Interviewer: A tryptophan sits on a loop at this site, close to an arginine and a lysine. The target is an archaeal DUF3782 domain-containing protein, and the binder is a 66-residue minibinder with two helices.

Target sequence: MSIELKEKIIELLEKDREFRYAVAGLIGLDEILKRLDQHDRKFNEIIEEIRDIRKELVGIRSYLDRFSLTLEEEAREVIAGRLRSMGVDIKLTRLVFPELEIDIYGVVGDLCVVGEASTRIGVGVIRSVDEKLSELTSRYPDYIRGRIIKVIYTMWATEDAICEAKKRNIWLLKATEDLTPPTI

Starting binder: SLEEERRELERELDELVDYLASLVQKLKKASGKEAEKIALDIYYAIAAVYSVLKELDEVAEEMARQ

Predicted starting complex, target first:
Amino acid sequence: MSIELKEKIIELLEKDREFRYAVAGLIGLDEILKRLDQHDRKFNEIIEEIRDIRKELVGIRSYLDRFSLTLEEEAREVIAGRLRSMGVDIKLTRLVFPELEIDIYGVVGDLCVVGEASTRIGVGVIRSVDEKLSELTSRYPDYIRGRIIKVIYTMWATEDAICEAKKRNIWLLKATEDLTPPTI
Amino acid sequence: SLEEERRELERELDELVDYLASLVQKLKKASGKEAEKIALDIYYAIAAVYSVLKELDEVAEEMARQ
């Protein structure tokens, strides 16, 4: 690899979050497939297809981790950006009480955003978010406004969890797309 | 039960694996910003796989203690 190309790749890894995560994803795919006890034909084909890209990127995982946000930090950044694009300028923070923790919380005017971040979402997590909102409303009503946006940030959700989120008017999203519509 | 929990995690893993395979097929045909978006989705799907595998290991350890 030429020194100019290597320097450009390093610059992209430092300055472009989407490129950085894409590279980390391709490296991690091989590690995951090797850990599965079950090796069907589909997995082996996936490994073969990404093998050459993987060779160029071996050994940079710890470097990539230094530039990654936590899931909660990413959730708050993405959600705030989406809301800003819809004309809502809101600061999102973690809200912590002795018996209750809310990953994503903010208020502006008559609007209240309450939510959670989780790497993966099954139907049970959808239900628990509604339970947390009920508890927040009951124990700490001064934190609630007239319009409530329920939001869940995730990396992946099961299809039945997406259906459940729609039924409950929960805005379920990833960095790349909304899995259910925003409830603004 | 632990057996029911394991079966649900295995179902989630199967769904994730199929999803990940579909993303790799889409990446093969994509370029530019589309390819970057698909690769980002692959990164997120892999994080979800790690999460499921970790929980499967925890369930297996708990079952071994019984």
């Amino acid at each position: 690899m030429s020194i100019e190309l290597k320097e450009k790749i390093i610059e992209l890894l430092e300055k472009d979050r989407e490129f950085r995560y894409a590279v980390a994803g391709l490296i991690g795919l091989d590690e995951i497939l090797k850990r599965l006890d079950q090796h069907d034909r589909k997995f082996n084909e996936i490994i073969e297809e990404i093998r050459d890209i993987r060779k160029e990127l071996v050994g940079i995982r710890s470097y990539l981790d230094r530039f990654s946000l936590t899931l909660e930090e990413e959730a708050r950044e993405v959600i705030a950006g989406r809301l800003r694009s819809m004309g809502v300028d809101i600061k999102l923070t973690r809200l912590v009480f002795p018996e209750l923790e809310i990953d994503i919380y903010g208020v502006v005017g008559d609007l209240c955003v309450v939510g959670e971040a989780s790497t993966r979402i099954g139907v049970g997590v959808i239900r628990s978010v509604d339970e947390k909102l009920s508890e927040l409303t009951s124990r700490y009503p001064d934190y609630i406004r007239g319009r409530i946006i329920k939001v869940i940030y995730t990396m992946w959700a099961t299809e039945d969890a997406i259906c459940e989120a729609k039924k409950r008017n929960i805005w379920l999203l990833k960095a790349t797309e909304d899995l259910t519509p925003p409830t603004i | 039960s632990l057996e029911e929990e394991r079966r649900e995690l295995e179902r989630e893993l199967d769904e994730l694996v199929d999803y990940l395979a579909s993303l790799v097929q889409k990446l093969k045909k994509a370029s530019g910003k589309e390819a970057e978006k698909i690769a980002l989705d692959i990164y997120y799907a892999i994080a979800a796989v790690y999460s499921v595998l970790k929980e499967l290991d925890e369930v297996a350890e708990e079952m071994a203690r019984q």

How do they meet?

Designer: The binder's first helix lies against that tryptophan, W156, while its second reaches target R120 and K174. Both also touch the target's helices. Every structure and outcome here is computed, with no experimental check. Each candidate is compared with the parent, the best design so far.

Interviewer: Binder E36, on the second helix, sits near a like charge, target D16. Is E36V likely to reinforce the interaction?

Designer: No, it is predicted to undermine it. The valine only grazes target F19 and A22. Some packing appears elsewhere, but binder K37 loses target T176 and binder L53 loses target I32, which may outweigh any relief from repulsion.

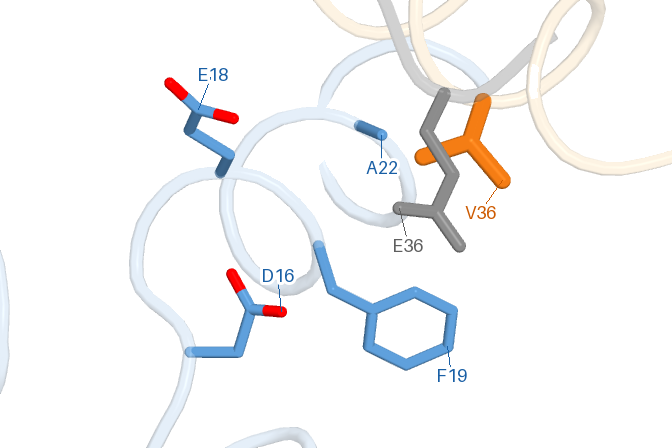
E36V near target D16, E18, F19 and A22, with the old side chain gray, the new one orange and target residues blue. Each close-up shows one of several predicted models, with close polar atoms joined by dashes; only those that persist from model to model count as bonds in the text.

Interviewer: On that helix, Y43 rests against target Y21, A24 and G25, and E55 forms a salt bridge with target R120. I'm worried Y43S with E55K might wreck binding. Should I be?

Designer: Yes, binding is predicted to worsen. The serine hydrogen-bonds to target Y63 and touches F67, while the lysine hardly reaches R120. Losing either the ring or the salt bridge could be responsible.

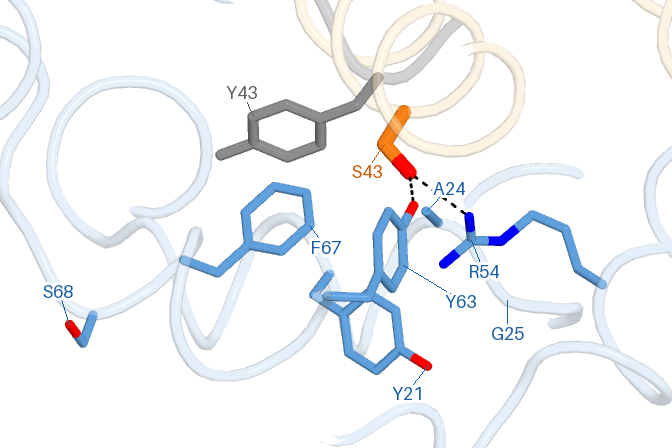
Y43S with target Y21, A24, G25, Y63 and F67.

Interviewer: Binder L16 lies against target W156. Before I order L16D with E55Q, which also replaces R120's partner, does the pair hurt binding?

Designer: Yes, predicted binding suffers greatly, and no reliable pose emerges. Aspartate is a poor substitute for leucine against an aromatic ring, and glutamine cannot form a salt bridge. I can't separate their effects.

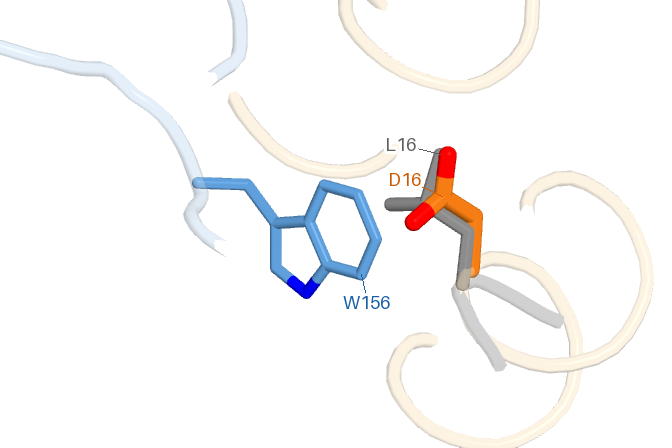
L16D beside target W156, laid onto the parent's pose.

Interviewer: On the first helix, R11 pairs with target D160, while E12 pairs with target R120 and touches W156 and T158. Is R11L with E12K predicted to strengthen or weaken binding?

Designer: To weaken it sharply, leaving the binder's placement uncertain. The replacements remove two complementary charges and would put a lysine near R120, a plausible combined cause.

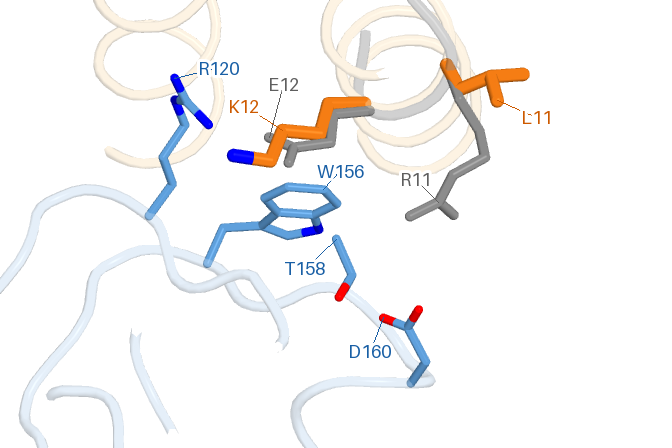
R11L and E12K laid onto the parent's pose, with target R120, W156, T158 and D160.

Interviewer: L27, further along that helix, has no consistent target contact. Where does L27K stand relative to the parent?

Designer: Ahead in predicted binding, so it becomes the parent. The pose shifts and the lysine lies against target I53, although binder L53 loses target I32. Lysine's long hydrocarbon stem can pack while its charged tip stays in water, which may suit this spot.

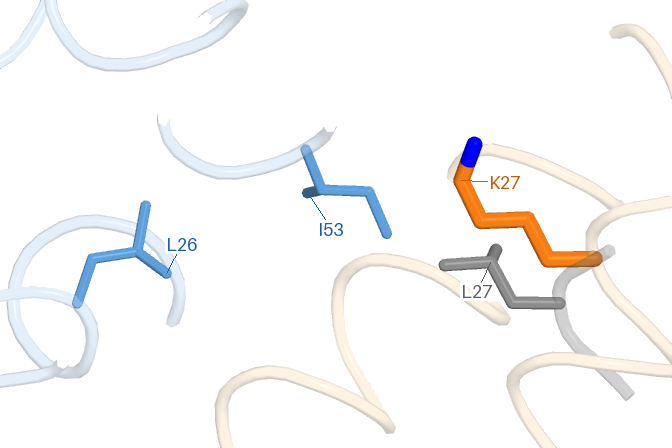
L27K with target L26 and I53.

Interviewer: D57, late in the second helix, also lacks a steady partner. Is D57Y likely to reinforce the interaction?

Designer: No, it is likely left as is, and the parent stays. The tyrosine just brushes target R35. The pose moves, adding packing on target I46, I50 and F67 but losing T119, apparently an even trade.

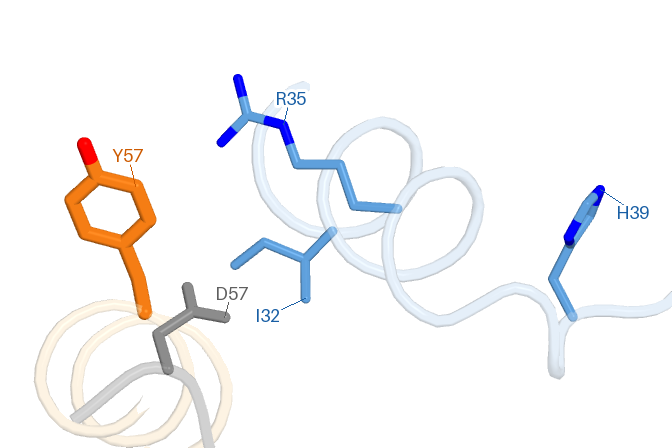
D57Y with target I32, R35 and H39.

Interviewer: Binder Y19 rests on target W156 and hydrogen-bonds to K174. Should I worry about Y19M?

Designer: Yes, predicted binding is far worse, with no dependable pose. Methionine is hydrophobic but has neither ring nor hydroxyl, so it probably cannot serve both partners as tyrosine does.

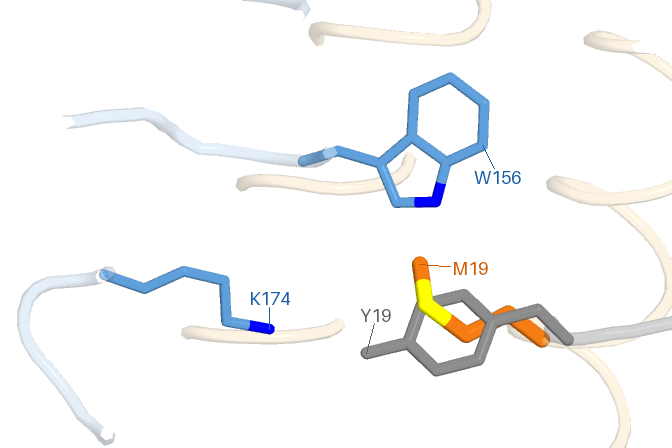
Y19M with target W156 and K174.

Interviewer: Binder D41 forms a salt bridge with target K174 and hydrogen-bonds to T176, close to the like charge of E177. Before D41E goes on the order sheet, does it hurt binding?

Designer: Yes, badly, in the prediction. Glutamate keeps the T176 contacts and stays near E177, but the pose shifts and the K174 bridge disappears. The charge is unchanged, so one extra carbon seems enough to misplace it.

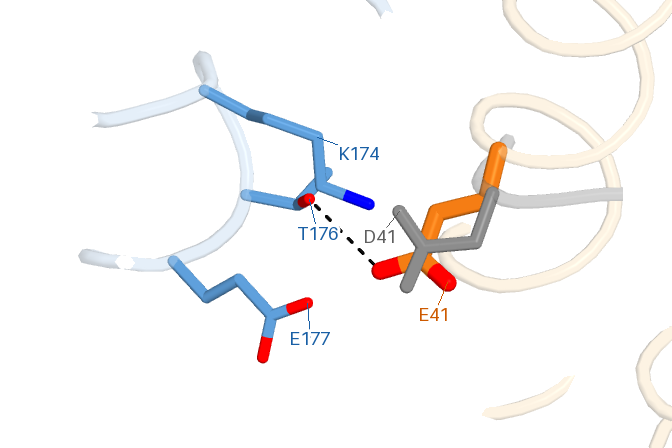
D41E with target K174, T176 and E177.

Interviewer: Binder L53 now only skims target R35. Is L53K predicted to strengthen or weaken binding?

Designer: Neither; it stays about the same and isn't kept. The lysine finds no lasting contact, and binder S51 slips off target T119 as the pose moves. The leucine probably contributes little in this parent.

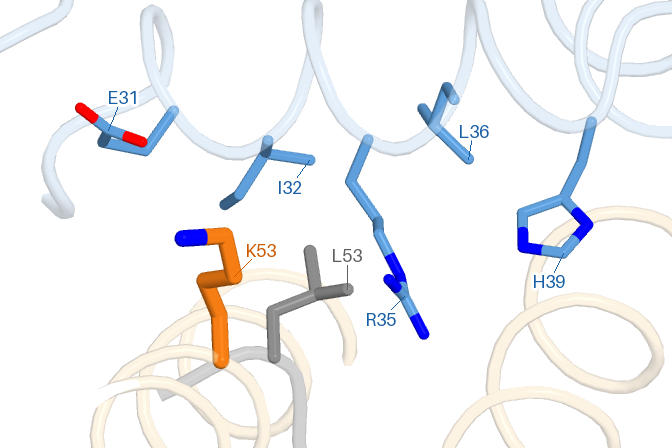
L53K with target E31, I32, R35, L36 and H39.

Interviewer: Its neighbour K54 makes no regular contact with the target. Where does K54R stand?

Designer: Level with the parent in predicted binding, so the parent remains. Arginine finds no partner either, and the shifted pose swaps some packing elsewhere. A swap that preserves charge and engages nothing plausibly matters little.

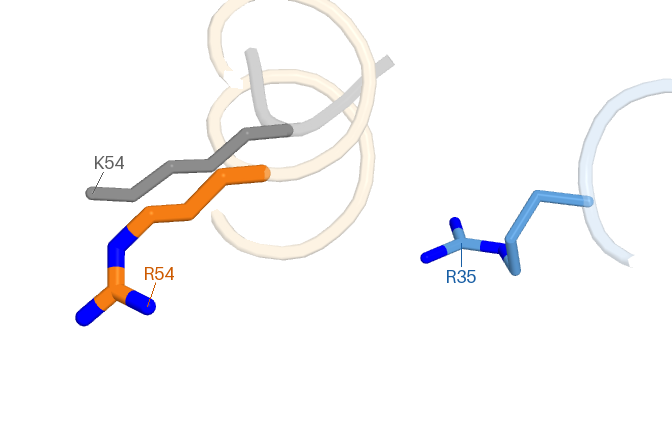
K54R near target R35.

Interviewer: Binder S51 sits against target T119 and R120, hydrogen-bonding to the arginine. Is S51I likely to reinforce the interaction?

Designer: No, it is predicted to undermine it severely. Isoleucine touches target Y21 and T119 but loses R120, and the binder shifts. New packing elsewhere doesn't compensate, suggesting this spot suits a small hydrogen-bonding side chain.

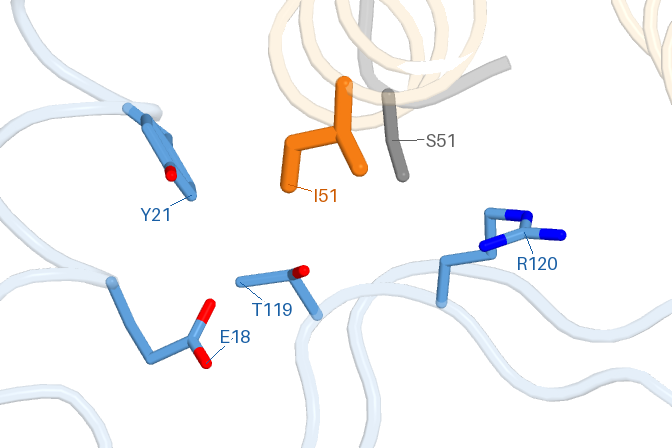
S51I with target E18, Y21, T119 and R120.

Interviewer: Next door, binder V52 also leans on target R120. Might V52A wreck binding?

Designer: No, it should enhance it, by the prediction, and this becomes the parent. Alanine keeps the R120 contact. As the pose adjusts, binder A48 also reaches R120, binder Y43 meets target Y63, and binder Y50 meets target A24. Less bulk may let the helix settle around the arginine.

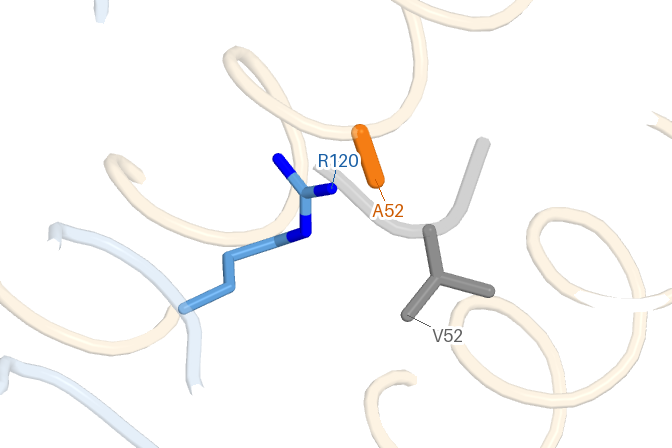
V52A beside target R120.

Interviewer: Binder L13 touches target L36 in the starting design but has no steady contact in this parent. Before I order L13Q, does it hurt binding?

Designer: Yes, predicted binding suffers. Glutamine makes no steady contact either, but the pose shifts, and binder Y43 and Y50 lose contacts with target A22, Y63 and A24. Nothing local explains it; perhaps leucine helps hold the binder's helices together.

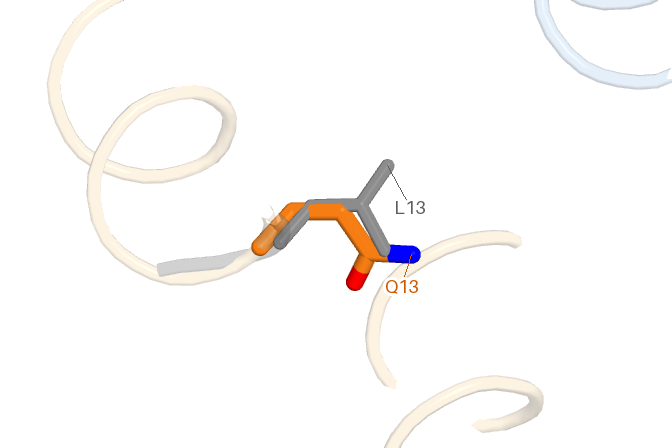
L13Q with the old binder laid onto the new pose, and no target residue close enough to draw.

Interviewer: Binder L20 is only just in reach of target I50, and D41 still holds target K174 and T176. Is L20V with D41M predicted to strengthen or weaken binding?

Designer: To weaken it drastically, with no trustworthy pose. Methionine cannot form the K174 bridge, which fits the D41E result, though the shorter valine may contribute too.

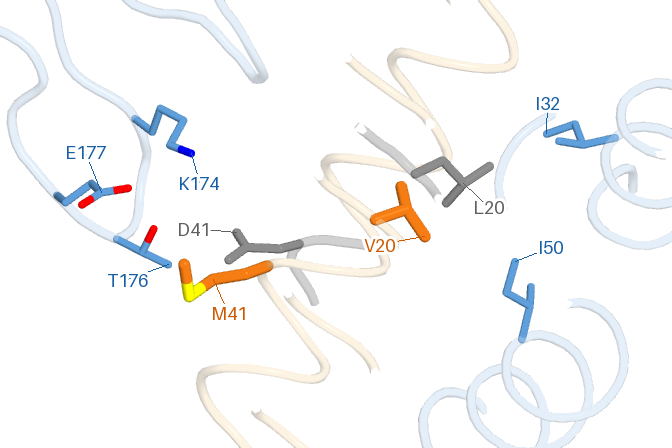
D41M and L20V with target I32, I50, K174, T176 and E177.

Interviewer: Binder Y44 hydrogen-bonds to target R66 and E74 and lies against M155 and A175. Where does Y44E stand?

Designer: About level in predicted binding, and it isn't carried forward. Glutamate keeps M155 and forms salt bridges with target R66 and K174, but loses A175 and sits near the negative E74. Those gains and costs seem to cancel.

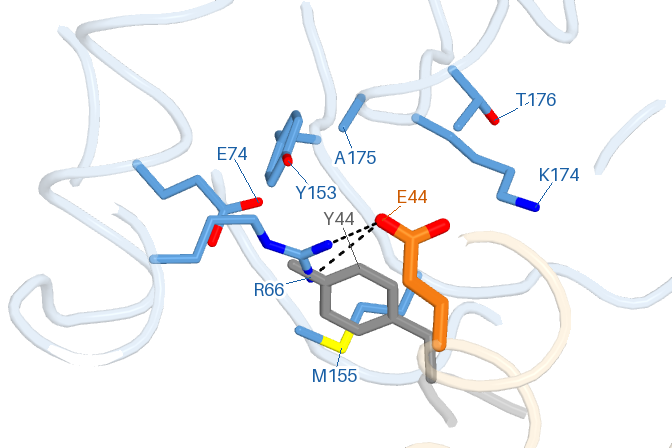
Y44E with target R66, E74, M155, K174 and A175.

Interviewer: Binder A48 and A52 both touch target R120. Is A48D with A52E likely to reinforce the interaction?

Designer: No, it is predicted to undermine it heavily, and no convincing pose remains. Acids might seem natural partners for arginine, but there may be too little room, or too high a cost to burying their charges. Either replacement could be the cause.

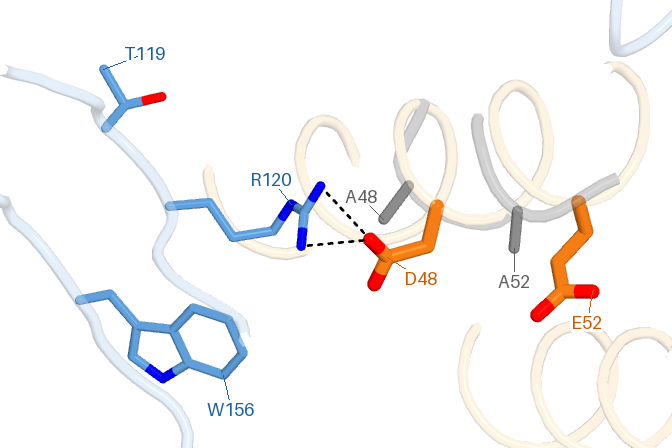
A48D and A52E with target T119, R120 and W156.

Interviewer: Binder V17 now contacts target L36, while A47 makes only glancing contact with target T119 and M155. Should I worry about V17A with A47I?

Designer: No, binding is predicted to improve, making this the parent. A17 lies against target K42 and F43, and I47 packs against M155. A few contacts go elsewhere, and binder D14 approaches a like charge, target D40. Trimming one position while filling out another may improve the fit, but neither earns the credit alone.

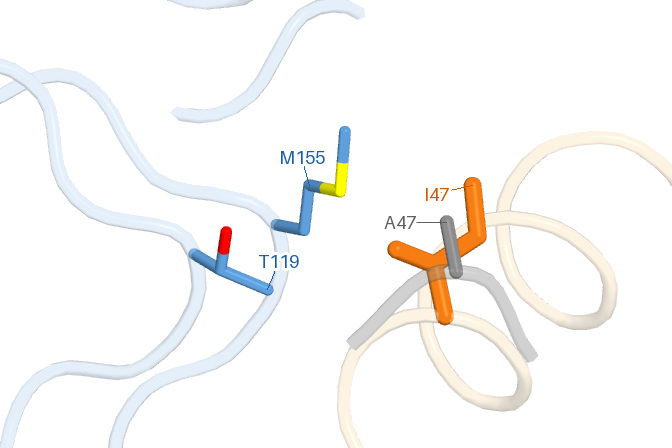
A47I with target T119 and M155.

Interviewer: Binder V49, on the second helix, sits against target L36. Before I order V49T, does it hurt binding?

Designer: No, it is essentially neutral in the prediction, and the parent stays. Threonine has nearly valine's shape and keeps the L36 contact, which probably explains the tolerance.

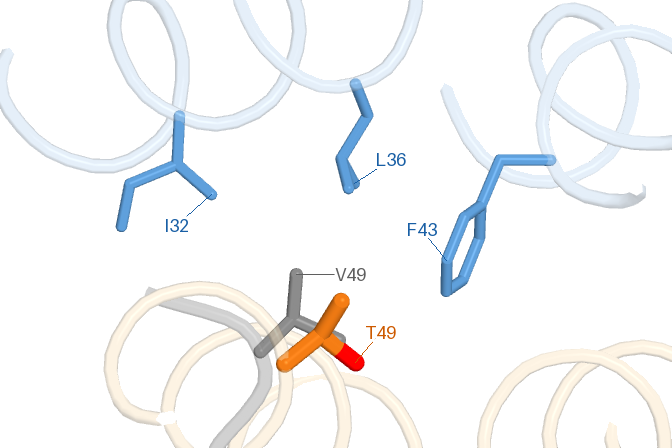
V49T with target I32, L36 and F43.

Interviewer: Which design comes out best overall?

Designer: The one carrying L27K, V52A, V17A and A47I. Its predicted binding is far better than the start's, and its modelled interface is confident. In this pose, binder K27 also forms a salt bridge with target E56.

Final binder: SLEEERRELERELDELADYLASLVQKKKKASGKEAEKIALDIYYAIIAVYSALKELDEVAEEMARQ

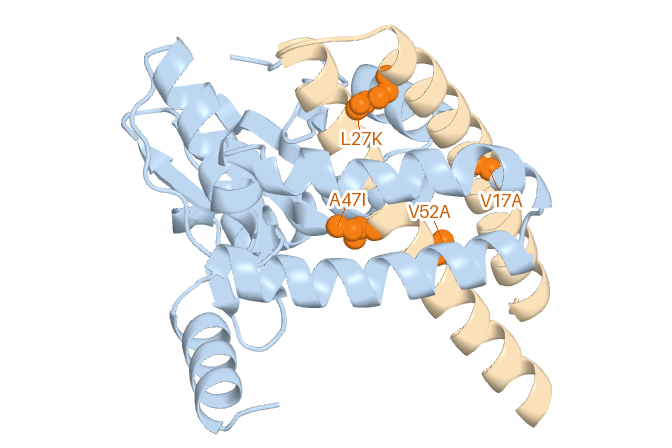
The final complex, target pale blue and binder pale orange, with side chains that differ from the start as orange spheres.

Interviewer: What does this target want from a binder?

Designer: The predictions favor a tyrosine at binder position 19, spanning target W156 and K174, an aspartate at 41 for K174 and T176, and a serine at 51 to hydrogen-bond with R120. Single replacements at each are very costly. They also favor alanine at 52, lysine at 27, leucine kept at 13, and the combination of alanine at 17 with isoleucine at 47.

On evidence from paired replacements only, they favor keeping binder L16 against W156, Y43 against the target's helices, R11 opposite D160, and E12 and E55 opposite R120. Binder positions 44, 49, 53, 54 and 57 each tolerate the one alternative tried.

They argue against valine at 36, lengthening the acid at 41, and crowding target R120, whether with isoleucine at 51 or with acids at both 48 and 52.